Redesigning a minibinder against an Elizabethkingia NIPSNAP family protein

The target was a NIPSNAP family protein from Elizabethkingia.

Target sequence: MVTEIIIYKLKENTEDIYWDAFIKKSLPAMKEWGINILNFGFSIENPLIFHLIRSFKSLEDRKRTLEEFYSSDEWRMGARTDIIESIESSKTTVFED

Starting binder sequence: SAELDALRRALKVRKNILVAFLKKHGIDLGVNLEEIEKTEYKGMDTQQLFRQFKILSDIVERLQAEGRTSPEVEAALEKLQNAYRQVPDEYV

Backbone model:
């Protein structure tokens, strides 16, 4: 099992656009694709910092699953533009449980 | 990338089709049509191009909702969506 932590820094004044796209589109789509979502949310101290924590069976499972999901119409025709336009930067770490 | 260049070309062609359609039928959607017509896509990055895709697709969606579309406009949207769909993105 591997755990992935993503920290997004959002552009100024995009937190509501990001949240709407995430909660209404990205989150349901990730769940439908069988992606295990452990936690997500905004930082209490900085509302422009958003975390997403997911788990996968292995590094190979993560690579395959994310390639399939992010090339899908459900992502590309769904939340992609609103999510990508809102993100200023991101950092990702993946570690073994 | 080749996919971004294809999207730039698709945006240019479909922008011109859509602008010509709006002008021909005197349709005023409250958008800055002159700014849209003058838009150049060369040199735009992925986020900028995706924003431009959304601008044009939202216009067509409004035309569809008002029943003011045409086969040419519908085909233009479909081809634009196909080019947009092929652009890869970093995993998030």
């Amino acid at each position: 099992m591997v755990t992935e932590i993503i920290i997004y820094k959002l552009k100024e004044n995009t937190e509501d656009i990001y949240w709407d796209a995430f909660i209404k589109k990205s989150l349901p789509a990730m769940k439908e694709w069988g992606i295990n979502i452990l936690n997500f949310g905004f930082s209490i101290e900085n509302p422009l910092i958003f975390h997403l924590i997911r788990s996968f069976k292995s590094l190979e499972d993560r690579k395959r699953t994310l390639e399939e999901f992010y090339s899908s119409d459900e992502w590309r025709m769904g939340a992609r533009t609103d999510i990508i336009e809102s993100i200023e930067s991101s950092k990702t770490t993946v570690f073994e449980d | 990338s080749a996919e971004l260049d294809a999207l730039r070309r698709a945006l240019k062609v479909r922008k011109n089709i859509l602008v010509a359609f709006l002008k021909k039928h005197g349709i005023d959607l409250g958008v800055n049509l002159e700014e849209i017509e003058k838009t150049e896509y060369k040199g735009m990055d992925t986020q900028q191009l995706f924003r431009q895709f959304k601008i044009l697709s939202d216009i067509v969606e409004r035309l569809q909702a008002e029943g003011r579309t045409s086969p040419e406009v519908e085909a233009a949207l479909e081809k634009l969506q196909n080019a947009y769909r092929q652009v890869p993105d970093e995993y998030v």

All structures and effects of sequence changes were inferred from computational predictions, and none was measured.

The first design made the replacements F50Y+Y84F+D89T in the starting binder, the initial parent. Binder F50 had touched target R80 and T81, binder Y84 had hydrogen-bonded to both, and binder D89 had formed salt bridges with target R76 and R80. The predicted effect was reduced target engagement. No reliable binding pose emerged, perhaps because a hydroxyl and a negative charge were removed together.

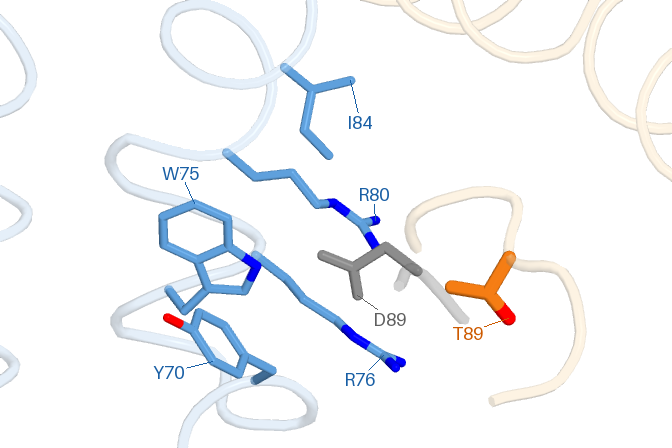
D89T is overlaid on the parent's pose, with the old side chain gray, the new one orange and target W75, R76 and R80 blue. The close-ups each come from a single predicted structure, whose polar contacts are dashed; a bond that most other predictions lack is treated as absent in the text.

Next came Q47R+Y91F+V92A. Binder Q47 had hydrogen-bonded to target K11 and I84. In the binder's tail, Y91 had touched target L66, E67 and Y70, and V92 had touched target Y8 and Y70. Predicted affinity turned out far higher, and this design became the parent. Binder R47 hydrogen-bonded to the backbone of target I84 and I87, despite the like charge of nearby target K11. Binder F91 settled among target Y8, Y70, W75 and I84, while A92 retained target Y70. Shedding the hydroxyl plausibly suited that hydrophobic patch, although no replacement was tested alone.

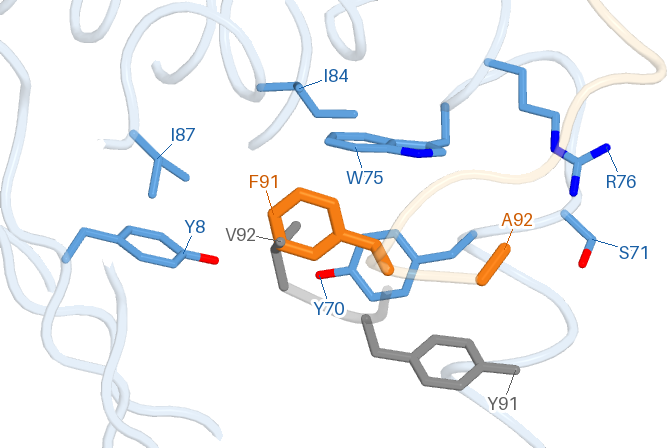
Y91F+V92A is shown with target Y8, Y70, W75 and I84.

In K54R+R85K+F91E, the replaced residues had contacted target D82, D73 and the hydrophobic patch, respectively. This design was expected to lose affinity. Binder R54 and K85 preserved their salt bridges, but E91 found no lasting partner, probably because burying a charge among nonpolar groups is costly.

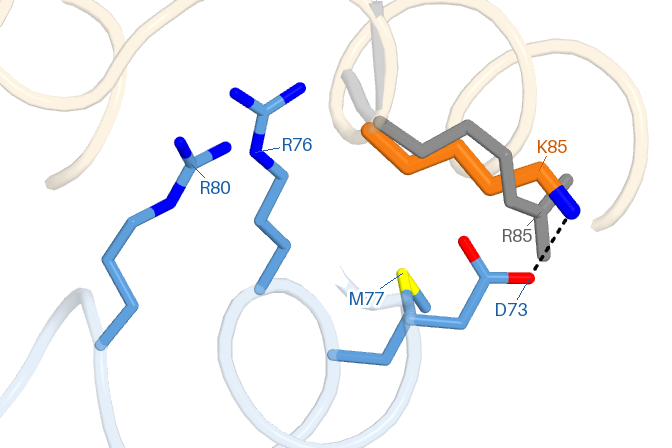
R85K is shown with target D73, R76 and M77.

R51Y+Y84E+R85H changed binder residues that had touched target E85, packed against target M77 and R80, and paired with target D73, respectively. The takeaway was that predicted binding deteriorated sharply. There was no dependable pose to inspect, but losing both aromatic packing and a salt bridge was a plausible cause.

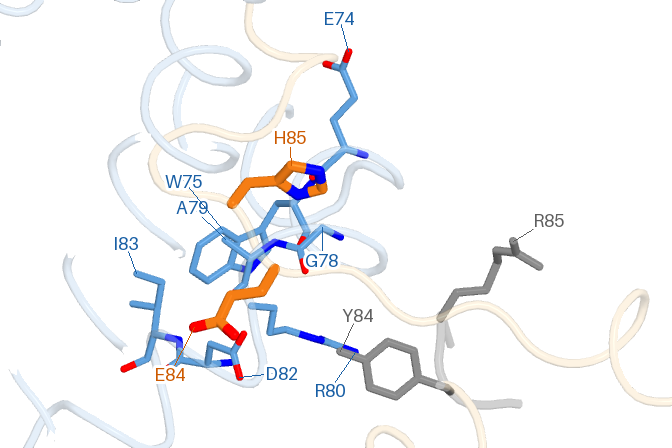
Y84E+R85H is overlaid on the parent's pose near target W75, R80 and D82.

R51Y+Q86D+P88D again altered the contact with target E85, along with two binder residues that only grazed target R76. Against the parent, this design was predicted to bind far more weakly, and its placement was uncertain. Removing proline may have loosened the tail, though either other replacement could have been responsible.

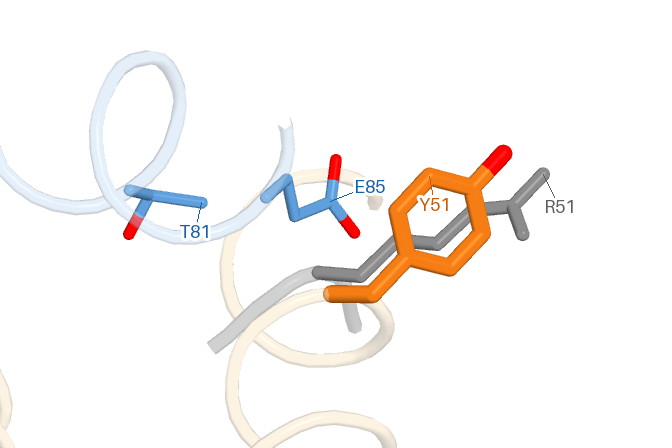
R51Y is overlaid on the parent's pose beside target T81 and E85.

Before F53V+R85K+A92V, binder F53 had brushed target M77, R85 had paired with target D73, and A92 had rested on target Y70. Introducing these replacements greatly decreased modelled affinity and left no trustworthy pose. Lysine had preserved the salt bridge earlier, so lost support from the binder's F53 ring was one possibility.

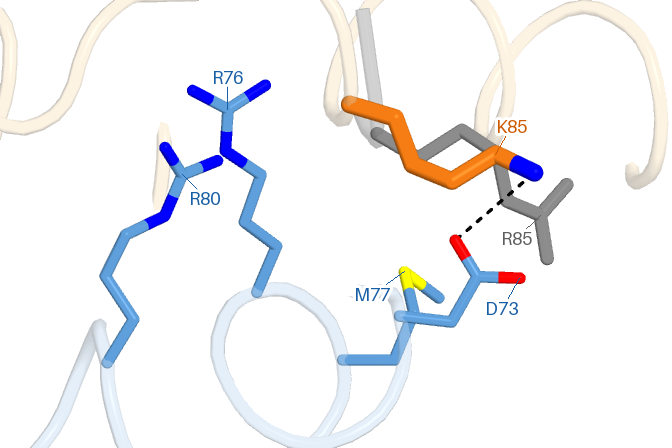
R85K appears beside target D73, M77 and R80.

R51V+D89E+F91N replaced the binder's partners for target E85, R80 and the hydrophobic patch. The computed effect was much poorer engagement. Binder V51 still touched target E85, and E89 still bonded to target W75 and R80, but N91 made no stable contact. A small polar amide was probably a poor substitute for the ring.

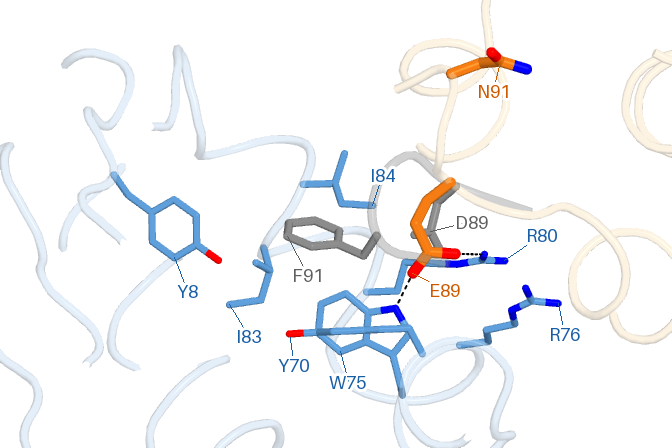
D89E+F91N is shown with target Y8, Y70, W75 and R80.

R51Y+R85L+F91W changed side chains that had met target E85, D73 and the hydrophobic patch. Predicted affinity turned out far lower, with no convincing pose. Leucine could not form a salt bridge, and tryptophan may have been too bulky.

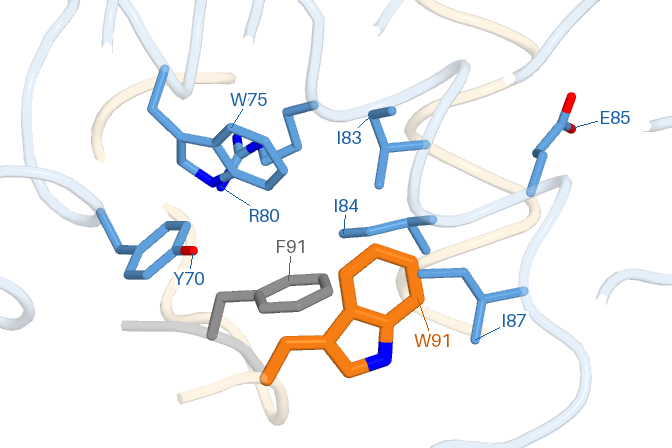
F91W is overlaid on the parent's pose among target Y70, W75 and I84.

D5N+G43D+A76S involved the binder's first helix, a loop and its fourth helix, at positions without persistent target contacts. This design was expected to gain affinity, and it became the parent. The new residues made no lasting contacts either, so the interface did not explain the gain.

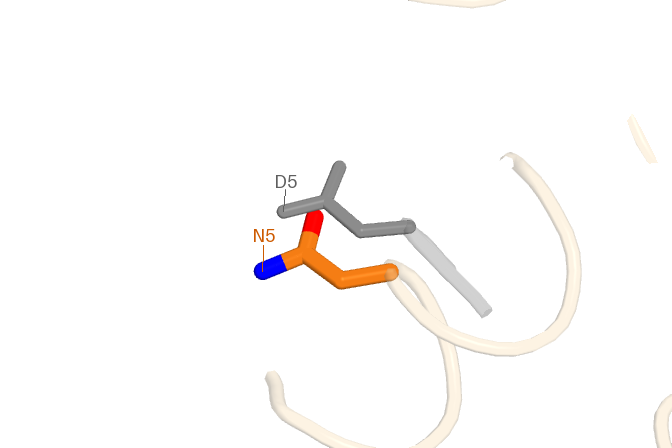
D5N is shown with no target residue near enough to draw.

R47K+F91N+A92V altered the arginine that held the backbone of target I84 and I87, plus two tail residues that touched target Y70. Here, predicted binding deteriorated greatly. Binder K47 kept only the latter backbone bond, and N91 again disengaged. Binder V92 reached target Y70, W75 and I84, but apparently could not make up for those losses.

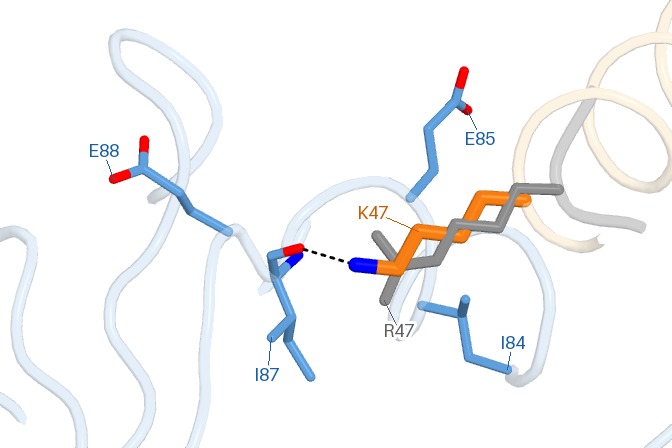
R47K is shown with target I84, E85 and I87.

Before F50H+Q86N+A92P, binder F50 had leaned on target R80, T81 and I84, Q86 had grazed target R76, and A92 had touched target Y70. Compared with the parent, the design was predicted to bind much more weakly. Binder H50 retained only target R80, and P92 lost its contact. Reduced nonpolar packing may have outweighed the contacts gained elsewhere.

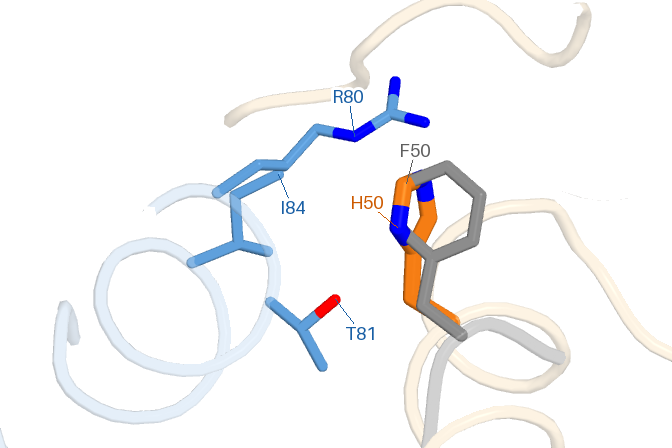
F50H is shown with target R80, T81 and I84.

R47N+F50I+F91R replaced binder residues that had all touched target I84. Introducing them decreased computed affinity steeply, and the binder could not be placed reliably. A charge facing the hydrophobic patch was a likely contributor, as was the shorter reach of asparagine.

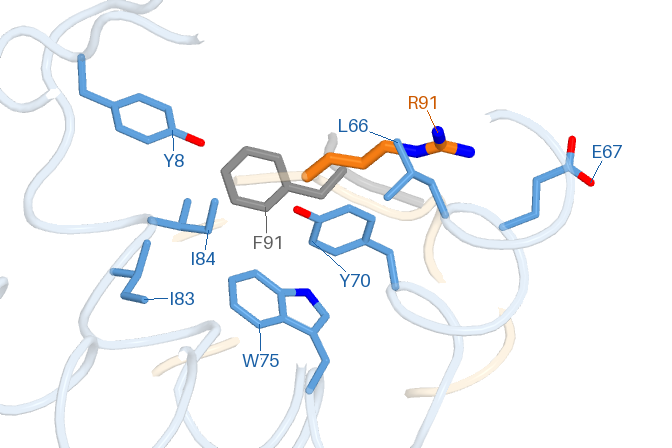
F91R is shown with target Y8, Y70, W75 and I84.

F50V+E61D+L77Y changed the binder ring lying against target R80, T81 and I84, along with two helical residues lacking steady target contacts. The predicted effect was improved engagement, making this the parent. Binder V50 kept target T81 and I84, K54 gained packing against target E85, and R85 against target D73, although binder Y84 lost some hydrogen bonding. A compact nonpolar residue may have let the helices settle differently, but the other replacements could equally have contributed.

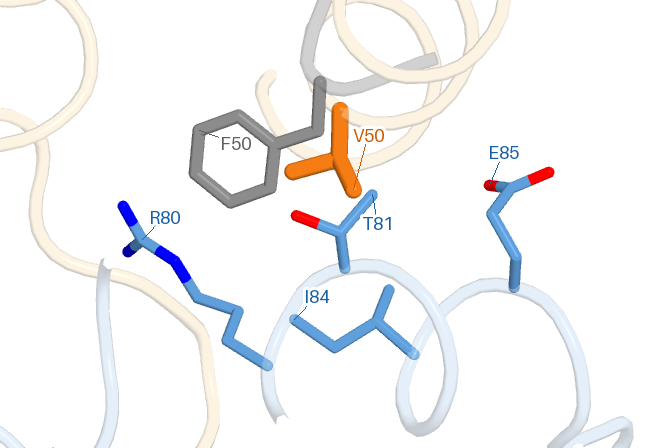
F50V is shown with target R80, T81, I84 and E85.

Before R47Q+R85Q+V87M, binder R47 had bonded to target I84 and I87, R85 had paired with target D73, and the V87 backbone had bonded to target R80. Modelled affinity turned out far lower, without a credible pose. Neutral glutamines probably could not reproduce the arginines' reach and charge.

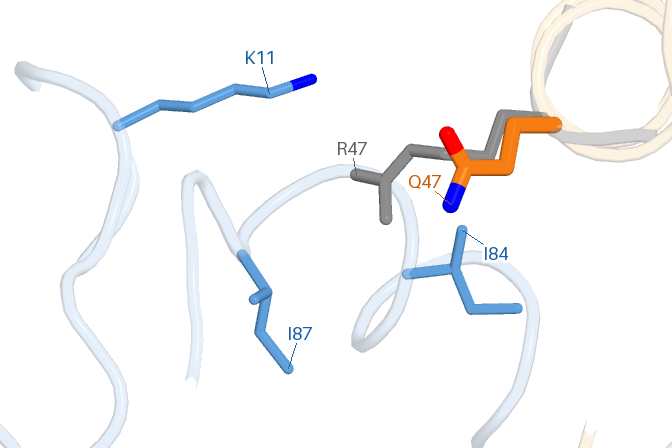
R47Q is overlaid on the parent's pose near target K11, I84 and I87.

Y84D+F91M+A92Q replaced the binder tyrosine lying on target M77 and R80 and both tail residues at the hydrophobic patch. This design was expected to lose much of its affinity. Its pose was unresolved, possibly because two aromatic anchors disappeared at once.

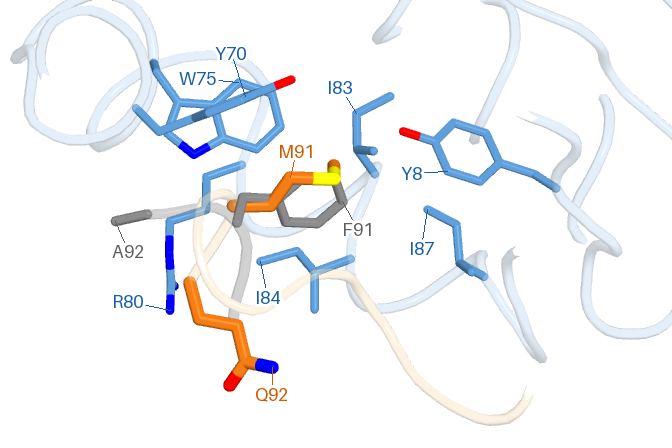
F91M+A92Q is shown with target Y8, Y70, W75 and I84.

In K54F+Q81N+R85A, the binder's lysine and arginine had formed salt bridges with target D82 and D73, and its glutamine had touched target M77. The takeaway was a large deterioration in predicted binding. No pose was dependable, but neither phenylalanine nor alanine could have complemented those acidic residues.

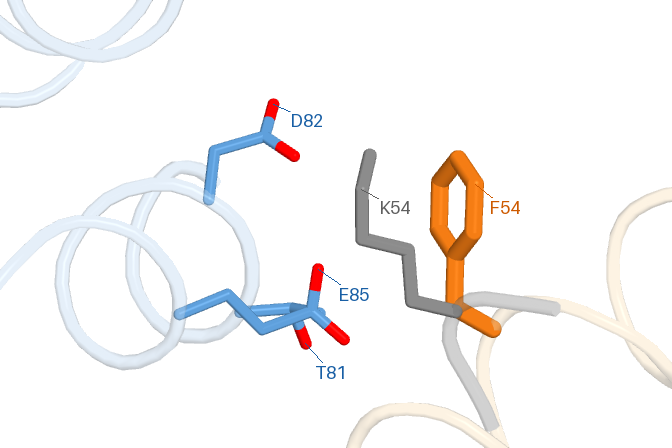
K54F is shown with target T81, D82 and E85.

K54R+P88W+F91M changed the binder's partner for target D82, a proline that skimmed target R76 and R80, and the ring in the hydrophobic patch. Relative to the parent, it was predicted to bind far more weakly, with no clear placement. Arginine had preserved that salt bridge before, so a looser tail and the missing ring seemed likelier causes.

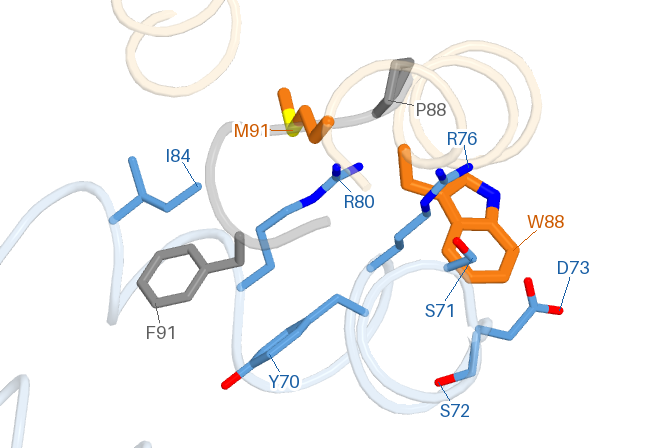
P88W+F91M is overlaid on the parent's pose near target Y70, R76, R80 and I84.

The best design overall combined Q47R+Y91F+V92A, D5N+G43D+A76S and F50V+E61D+L77Y. It had a confidently modelled interface and was predicted to bind far better than the starting binder.

Final binder sequence: SAELNALRRALKVRKNILVAFLKKHGIDLGVNLEEIEKTEYKDMDTRQLVRQFKILSDIVDRLQAEGRTSPEVEASYEKLQNAYRQVPDEFA

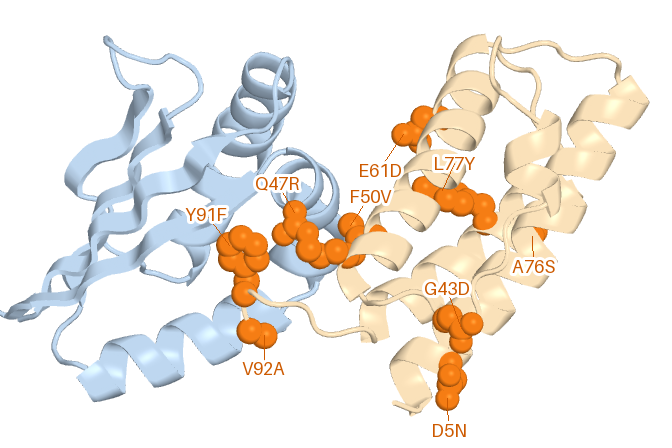
The final complex shows the target in pale blue and the binder in pale orange, with side chains that differ from the start as orange spheres.

For this target, the predictions favored phenylalanine at binder position 91, against target Y8, Y70, W75 and I84, followed by a small alanine. They also favored keeping binder Y84 against target M77, R80 and T81, with acidic binder D89 and the binder V87 backbone holding target R80. Around these sat binder R47 for backbone hydrogen bonds, compact nonpolar V50, and positive R51, K54 and R85, which paired with target E85, D82 and D73, respectively. Designs that replaced binder F91, Y84, R85 or P88 always fared worse, so the predictions argued against polar or charged residues at the hydrophobic patch, broken salt bridges and removal of the tail's proline. Because replacements always came in groups, each single-position preference remained an inference.